The target was a T9SS type A sorting domain-containing protein from a species of Mucilaginibacter, and the sequence used may represent a single domain of it. Its binding site was a surface of β-strands and adjoining loops.

Target sequence: EREALPPYQLLTFTGQKITSGVQLNWVASNAGTYTGFVLEKEGADNTFSPIYTTQSNNSSKYGFVDNNPVIGNNIYRLAQNDINGNITYSSLITIGYNNVSSNGYFSVYPNPSKSIINVLVNSTTANNANYTADIYNASGVLMDHRLLSTYTWTEDVSSYKEGVYIIALKNTNGDGLEMEKFIKIK

Starting nanobody (VHH) sequence: QVQLVESGGGLVQAGGSLRLSCAASGFTLSNYAVHWYRQAPGKEREWVAAISRGEASIHYADSVKGRFTISRDNAKNTVYLQMNSLKPEDTAVYYCNVEVLDASLTLFSYWGQGTQVTVSS

Here is the predicted structure of the unmutated complex.
């Protein structure tokens, strides 16, 4: 005997950074078996709060732009209501967001670099006294993790292979604040 | 569905040892950097250790160097934190964190729910 299918099926739930915020999209089948959705976002207190409520519709496709993302990780879920009043939650999705202004958060120089990089954190970007930095290569290998107690530091990258690298600046909780790229040459 | 589940916490006397596990489902941990963080009561969460993709490099906070060892078992899709010579100040909830770099070089972060470690004096 087969188990009955759920009264609705969430086919996709995705998000992406856009210029104006975080674009969220989802697709659900079996439109007649659910009444609507509540898009929820995790707050600083680690509880989810609604940010968008909608009814089911004929198109089965849904979208919303979160125009108030936090710098760093933005965590979302969907609450799906069925015709019997039951609520089912989607898996969490996490969307990294940063300010798209090129001079808003921190600077890395020289870029390209041969042997050292200097990082200067813009005080208007950060509210915390302490930050951490993770450096990744383009393949996702963690090259270094540093605790920063000042707005400047120097990293010796002479042993890095040529290529593109990512510096992710985070608060001490590990929440992302900003990312920048630099190029290692020779 | 991506999930990270920490386990192995508990109560231990100072000087003792515990091994924490971070097990993943929905993705292959060996492809990503894995971090351990901890949060003591009333304090901000702080970084403890990290292992890079494929064990290429391993990093520790100064407060745990020489006492903690991070490792991974790819067959079990699990990362471990071996904690030796435990001190009361190691008392915290320990969290597993995975950093995923996508093809657009955008970094995504996933967190487990944590496991409690309590070190009595």
């Amino acid at each position: 005997e087969r188990e009955a299918l759920p009264p609705y099926q969430l086919l996709t739930f995705t998000g992406q950074k856009i210029t104006s915020g975080v674009q969220l999209n989802w697709v659900a089948s079996n439109a007649g078996t659910y009444t609507g959705f509540v898009l929820e976002k995790e707050g600083a207190d680690n509880t989810f709060s609604p940010i968008y409520t909608t009814q089911s519709n004929n198109s089965s496709k849904y979208g919303f732009v979160d125009n108030n993302p936090v710098i760093g990780n933005n965590i979302y879920r969907l609450a799906q209501n069925d015709i019997n009043g039951n609520i089912t939650y989607s898996s969490l999705i996490t969307i990294g967001y940063n300010n798209v202004s090129s001079n808003g958060y921190f600077s890395v120089y020289p870029n390209p670099s041969k042997s050292i990089i200097n990082v200067l954190v813009n005080s208007t970007t950060a509210n915390n006294a302490n930050y951490t930095a993770d450096i990744y290569n383009a393949s996702g290998v963690l090259m270094d993790h540093r605790l920063l107690s000042t707005y400047t530091w120097t990293e010796d990258v002479s042993s890095y292979k040529e290529g593109v690298y990512i510096i992710a600046l985070k608060n001490t909780n590990g929440d992302g604040l900003e990312m920048e790229k630099f190029i290692k040459i020779k | 569905q991506v999930q990270l589940v920490e386990s192995g916490g508990g109560l231990v006397q100072a000087g003792g040892s515990l091994r924490l596990s971070c097990a993943a489902s929905g993705f292959t941990l060996s492809n990503y950097a894995v971090h351990w963080y901890r949060q003591a009561p009333g304090k901000e969460r702080e970084w403890v250790a990290a292992i890079s993709r494929g064990e290429a490099s391993i990093h520790y906070a100064d407060s745990v160097k020489g006492r903690f060892t991070i490792s991974r078992d790819n067959a079990k899709n699990t990362v471990y934190l071996q904690m030796n010579s435990l001190k009361p100040e190691d008392t915290a909830v320990y969290y597993c964190n995975v950093e995923v770099l996508d093809a657009s070089l955008t970094l995504f972060s996933y967190w487990g729910q944590g496991t409690q470690v309590t070190v009595s004096s």

All structures and outcomes were computed, not measured by experiment. Numbering is sequential along each chain and follows no antibody scheme.

Initially, the binder's CDR loops gathered around target Y136, L142 and I166, while its framework met the target loop N173–D175. Each mutant was made from the working design, the best so far, and replaced it only if predicted to bind better.

## Mutant 1: A33V

Binder A33, in CDR1, rested against target Y136. With A33V, the modelled complex weakened. No reliable binding geometry emerged, possibly because a branched side chain needed more room than the aromatic ring left.

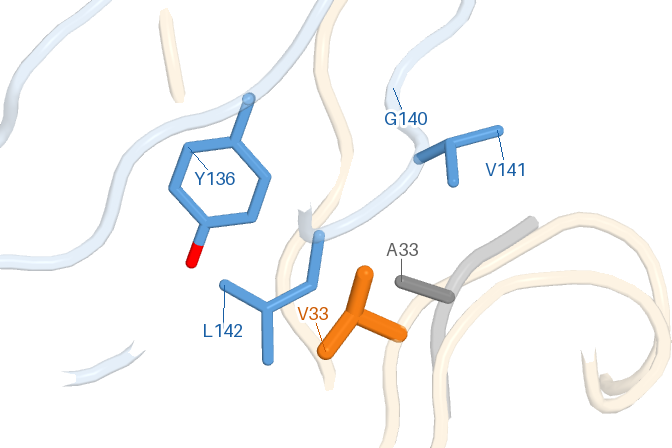
A33V near target Y136 and L142, with the old side chain gray, the new one orange and target residues blue. Only one of the repeated predictions is pictured each time, with dashes for its possible hydrogen bonds; some don't hold up in repeat predictions, and the text doesn't count them.

## Mutant 2: S52L

S52L replaced a CDR2 serine that touched target L142. Predicted affinity fell far below that of the working design. The mutant could not be placed with confidence, suggesting that leucine was too bulky for this close approach to the target loop.

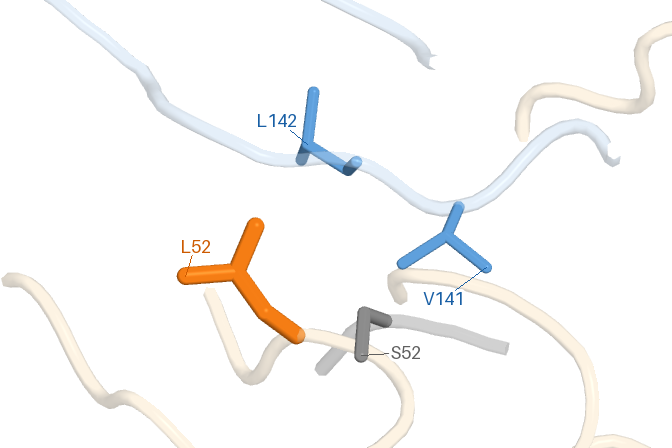
S52L beside target V141 and L142.

## Mutant 3: L29A

Binder L29, in CDR1, had no consistent contact with the target. Carrying L29A, the binder was essentially unchanged in predicted binding, and leucine was retained. Alanine also found no partner, so the side chain probably mattered little at this stage.

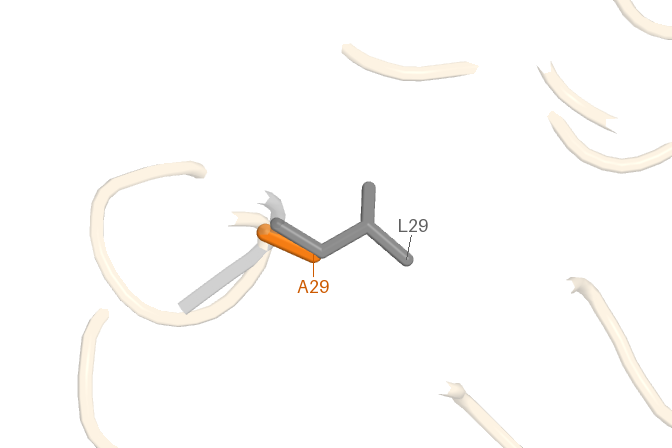
L29A, with no target residue near enough to be drawn.

## Mutant 4: L105V

Binder L105, in CDR3, lay against target A138, I166 and K181. By the model's reckoning, L105V made a much weaker binder. No dependable pose was found. The shorter valine may have failed to reach the nonpolar patch formed by these residues, including the hydrocarbon stem of the lysine.

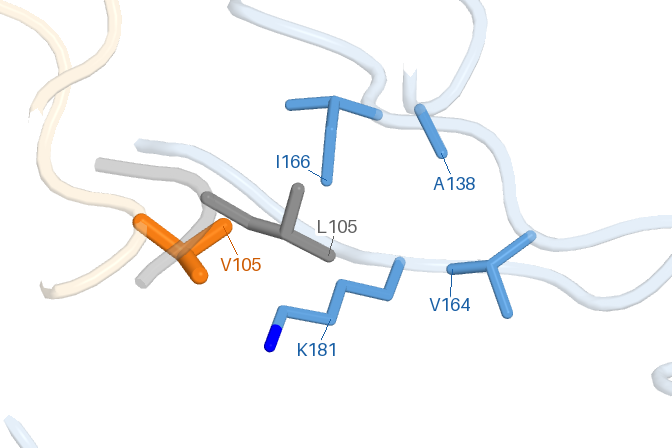
L105V laid onto the earlier design's pose, with target A138, V164, I166 and K181.

## Mutant 5: F108I

F108I changed a CDR3 residue with no stable target contact. It made little difference to predicted complex formation and was not kept. Isoleucine was likewise unengaged. Elsewhere, binder H59 reached target D144, and binder T106 and L107 reached target M179, without evident benefit.

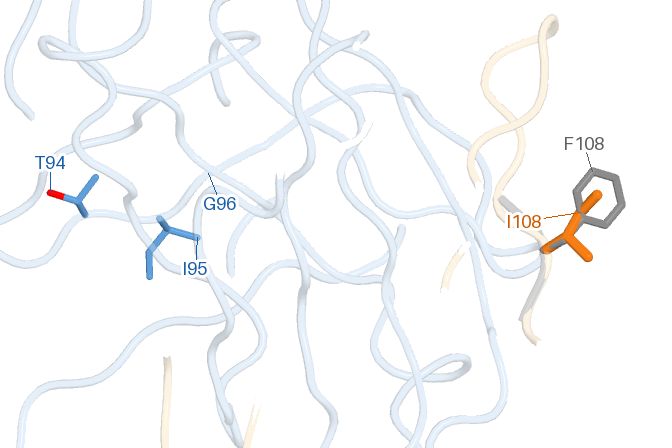
F108I with target T94, I95 and G96.

## Mutant 6: Y110R

Binder Y110, in CDR3, also lacked a regular partner on the target. Owing to Y110R, the computed complex weakened, and its geometry became uncertain. The contacts did not explain the loss.

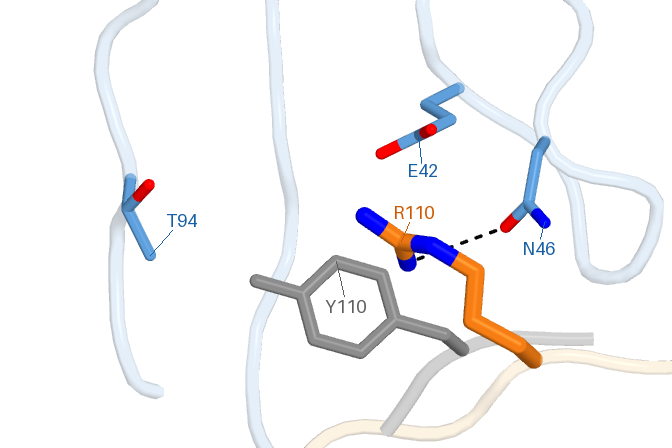
Y110R with target E42, N46 and T94.

## Mutant 7: H59N

H59N replaced a CDR2 histidine that leaned on target L142. Relative to the working design, expected affinity was lowered. Asparagine kept no lasting contact, probably because its small amide could not cover the leucine as the ring had.

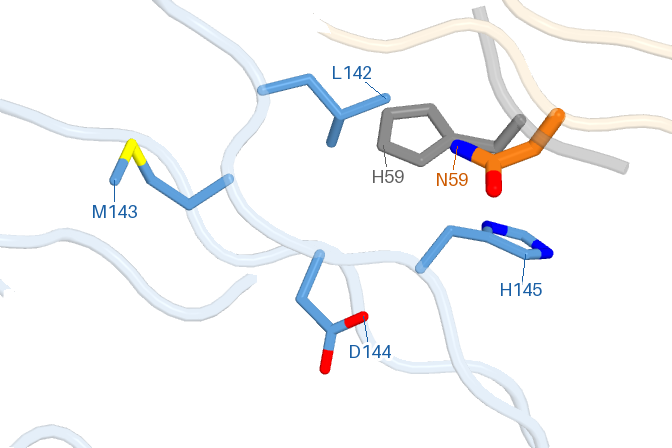
H59N beside target L142 through H145.

## Mutant 8: G26I

Binder G26, in CDR1, made no persistent target contact. Carrying G26I, the binder improved in predicted binding and became the working design.

Isoleucine did not engage the target either. Binder H59 gained contact with target D144, while binder E99 came near the like-charged target D134. These shifts did not readily explain the gain, although replacing a flexible glycine may have restrained CDR1.

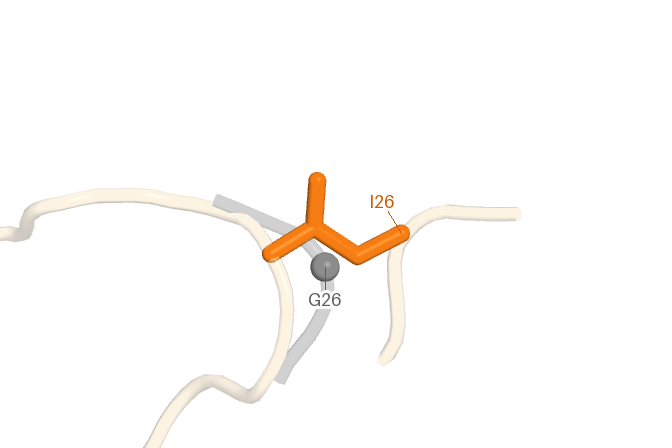
G26I, with no target residue within drawing range.

## Mutant 9: L107F

In the new working design, CDR3 residue L107 touched target Y136 and M179. The model rated L107F a far weaker binder and gave it no convincing pose. The larger, rigid ring may have been hard to accommodate there.

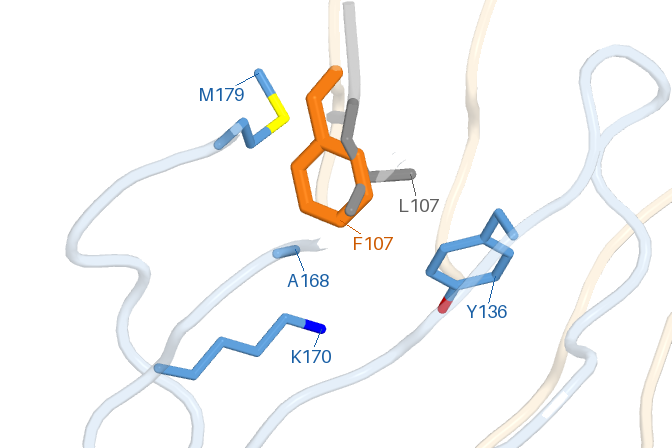
L107F laid onto the earlier design's pose, with target Y136, A168, K170 and M179.

## Mutant 10: D102R

D102R reversed the charge of a CDR3 residue that had no settled target contact. The consequence was a predicted gain in binding, and the substitution was carried forward.

Arginine hydrogen-bonded to target N46 and the backbone of G43. Binder V100, L101 and T106 gained contacts with target A44, Y136 and V70, respectively. Meanwhile, L101 left target A138 and G140, and binder H35 lost its hydrogen bond to Y136. The long, positive side chain may have helped CDR3 resettle toward an acidic stretch of the target.

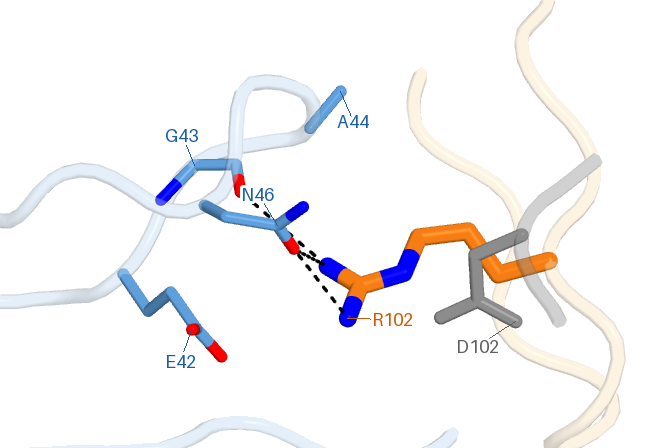
D102R, with the old binder laid onto the new pose, beside target E42, G43, A44 and N46.

## Mutant 11: L107F in the R102 background

Binder L107 now touched target M179 and shared a backbone-to-backbone hydrogen bond with target I71. With L107F in this setting, the modelled complex weakened greatly.

The backbone bond survived, and the ring met target Y136, K170 and L177. Among other shifts, binder E99 lost its hydrogen bond to Y136, and binder S52 left target V141. The ring apparently made its contacts at the expense of others.

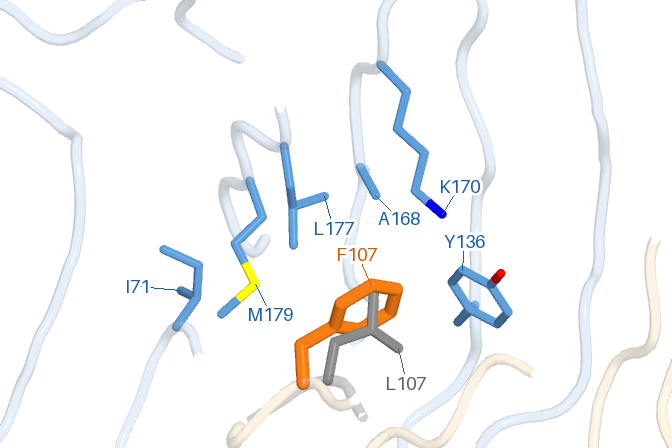
L107F with target I71, Y136, K170, L177 and M179.

## Mutant 12: L107V

L107V shortened the same leucine, next to target I71 and M179. Predicted affinity dropped sharply, and no trustworthy pose remained. Excess size could not account for this result, but valine branches at the β-carbon and may have crowded the backbone pairing.

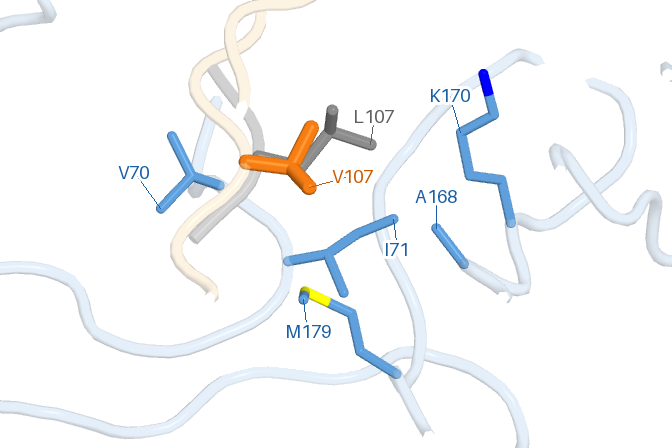
L107V with target V70, I71, K170 and M179.

## Mutant 13: L107I

L107I preserved the volume of the leucine beside target I71 and M179 but moved its branch point. Carrying it, the binder was severely impaired in computed binding.

Both contacts persisted, and binder L105 also reached M179, so the contacts left the loss unexplained. Together with the valine result, it suggested that β-branching was poorly tolerated here.

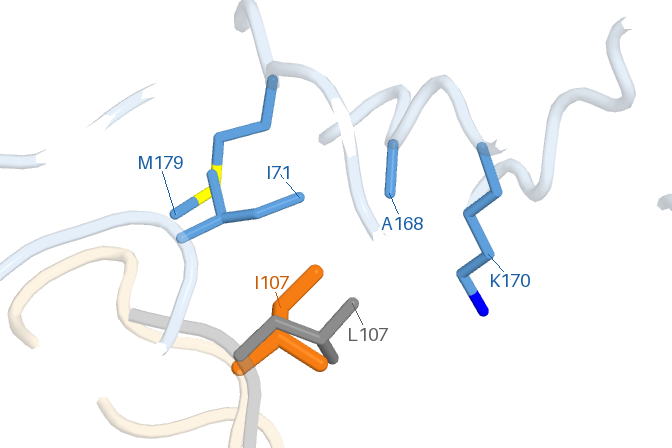
L107I with target I71, A168, K170 and M179.

## Mutant 14: Y32P

Binder Y32, in CDR1, had no consistent target partner. By the model's reckoning, Y32P made a stronger binder, which became the working design.

Proline also stayed off the target, but binder Q1 gained backbone hydrogen bonds to target D45 and T47 and touched S49. Binder R53 lost its bond to the backbone of target S139, and binder H59 left target D144. Proline may have acted indirectly, stiffening CDR1 and adjusting how the binder sat.

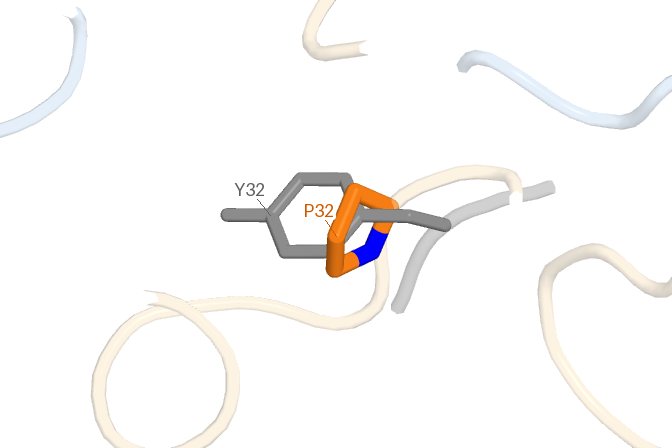
Y32P, with no target residue close enough to show.

## Mutant 15: R102D

The reversion R102D removed an arginine that was then hydrogen-bonded to target N46 and the backbone of A44. Predicted complex formation hardly changed, and the working design kept arginine.

Aspartate made no stable contact. Binder T106 lost its bond to the backbone of target N73, while binder L105 gained contact with target A138. Arginine's earlier advantage thus seemed to depend on context, perhaps fading once P32 was present.

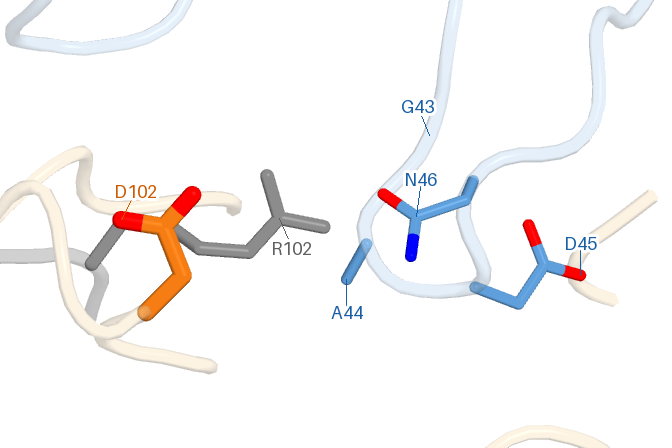
R102D with target G43, A44, D45 and N46.

## Mutant 16: L107S

Binder L107 still paired with the backbone of target I71 and touched M179. Owing to L107S, the modelled complex strengthened, and serine entered the working design.

Serine kept both contacts, and binder L105 gained one with target E180. Given the phenylalanine, valine and isoleucine results, a small, unbranched residue probably allowed the backbones to pair with less strain. That fit appeared to matter more than hydrophobic surface.

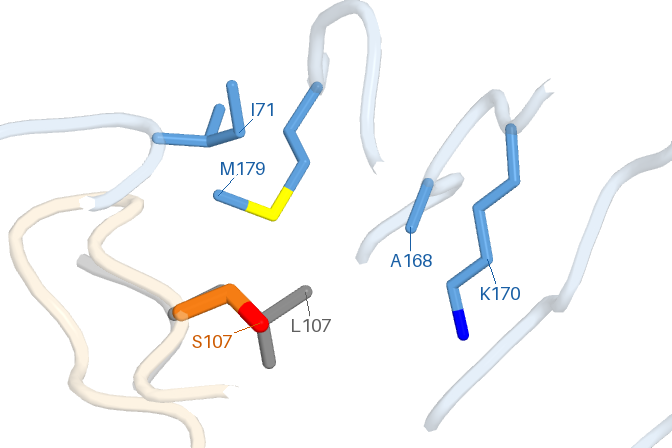
L107S with target I71, A168, K170 and M179.

## Mutant 17: H35M

H35M replaced a CDR1 histidine that had by now regained its hydrogen bond to target Y136. Expected affinity fell far below that of the working design.

Methionine only grazed target D134, Y136, L142 and K170. Binder A33 lost contact with Y136, and binder L29 with target D45, although binder R53 recovered its bond to target S139. A flexible, nonpolar chain presumably could not replace histidine's directional bond.

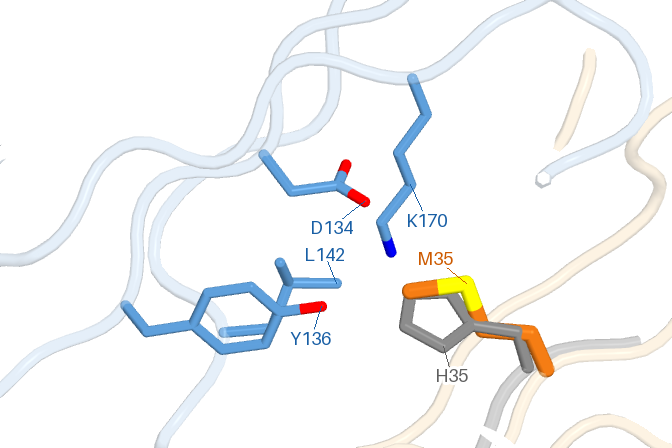
H35M with target D134, Y136, L142 and K170.

## Mutant 18: I26V

Binder I26 had come to rest against target A44 and D45. The model judged I26V a weaker binder, so isoleucine stayed. Valine maintained neither contact, and binder Q1 lost its backbone bond to D45. Like glycine, valine was probably too short to reach this loop.

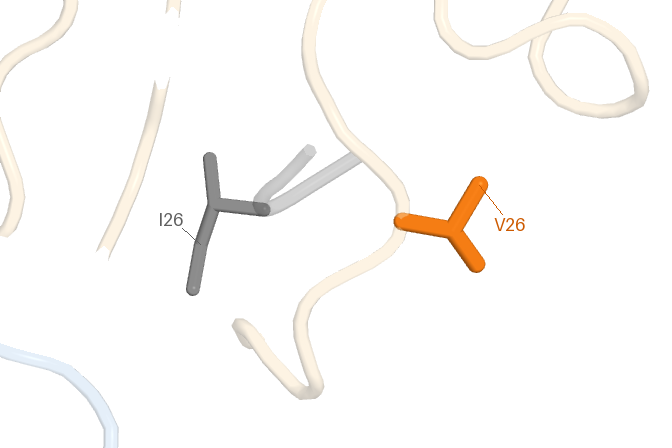
I26V, with the old binder laid onto the new pose and no target residue near enough to be drawn.

## The final design

The best design was G26I/Y32P/D102R/L107S. It had a confidently modelled interface and was predicted to bind far better than the starting nanobody.

Final sequence: QVQLVESGGGLVQAGGSLRLSCAASIFTLSNPAVHWYRQAPGKEREWVAAISRGEASIHYADSVKGRFTISRDNAKNTVYLQMNSLKPEDTAVYYCNVEVLRASLTSFSYWGQGTQVTVSS

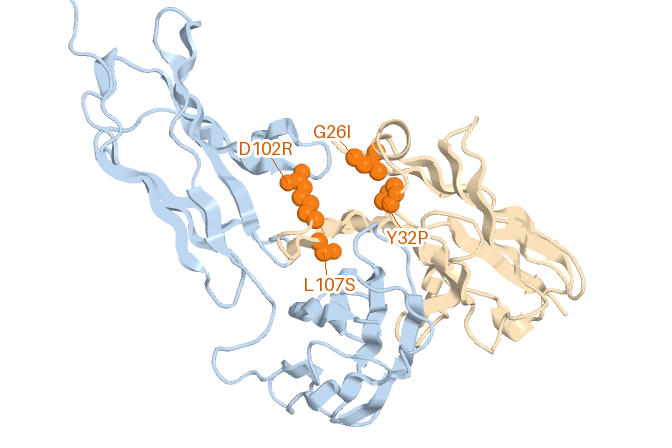
The final complex, with the target pale blue, the binder pale orange and the substituted side chains as orange spheres.

The predictions favored a binder that surrounded target Y136 with a small residue at position 33 and a hydrogen-bonding histidine at 35, and met target L142 with a compact serine at 52 and histidine at 59. In CDR3, they favored leucine's reach at 105, against target I166 and K181, and a small, unbranched serine at 107, paired with the backbone of target I71. Salt bridges from binder E99 to target K170 and from binder R45 to target D175 appeared in both the starting and final models, but were not tested by substitution.

The final binder also engaged target G43–N46. Here the predictions favored isoleucine at 26, apparently helped indirectly by proline at 32, while arginine at 102 was useful when introduced but later dispensable. They disfavored added bulk at 33 and 52, shorter side chains at 26, 59 and 105, methionine at 35, arginine at 110, and phenylalanine or β-branched hydrophobic residues at 107.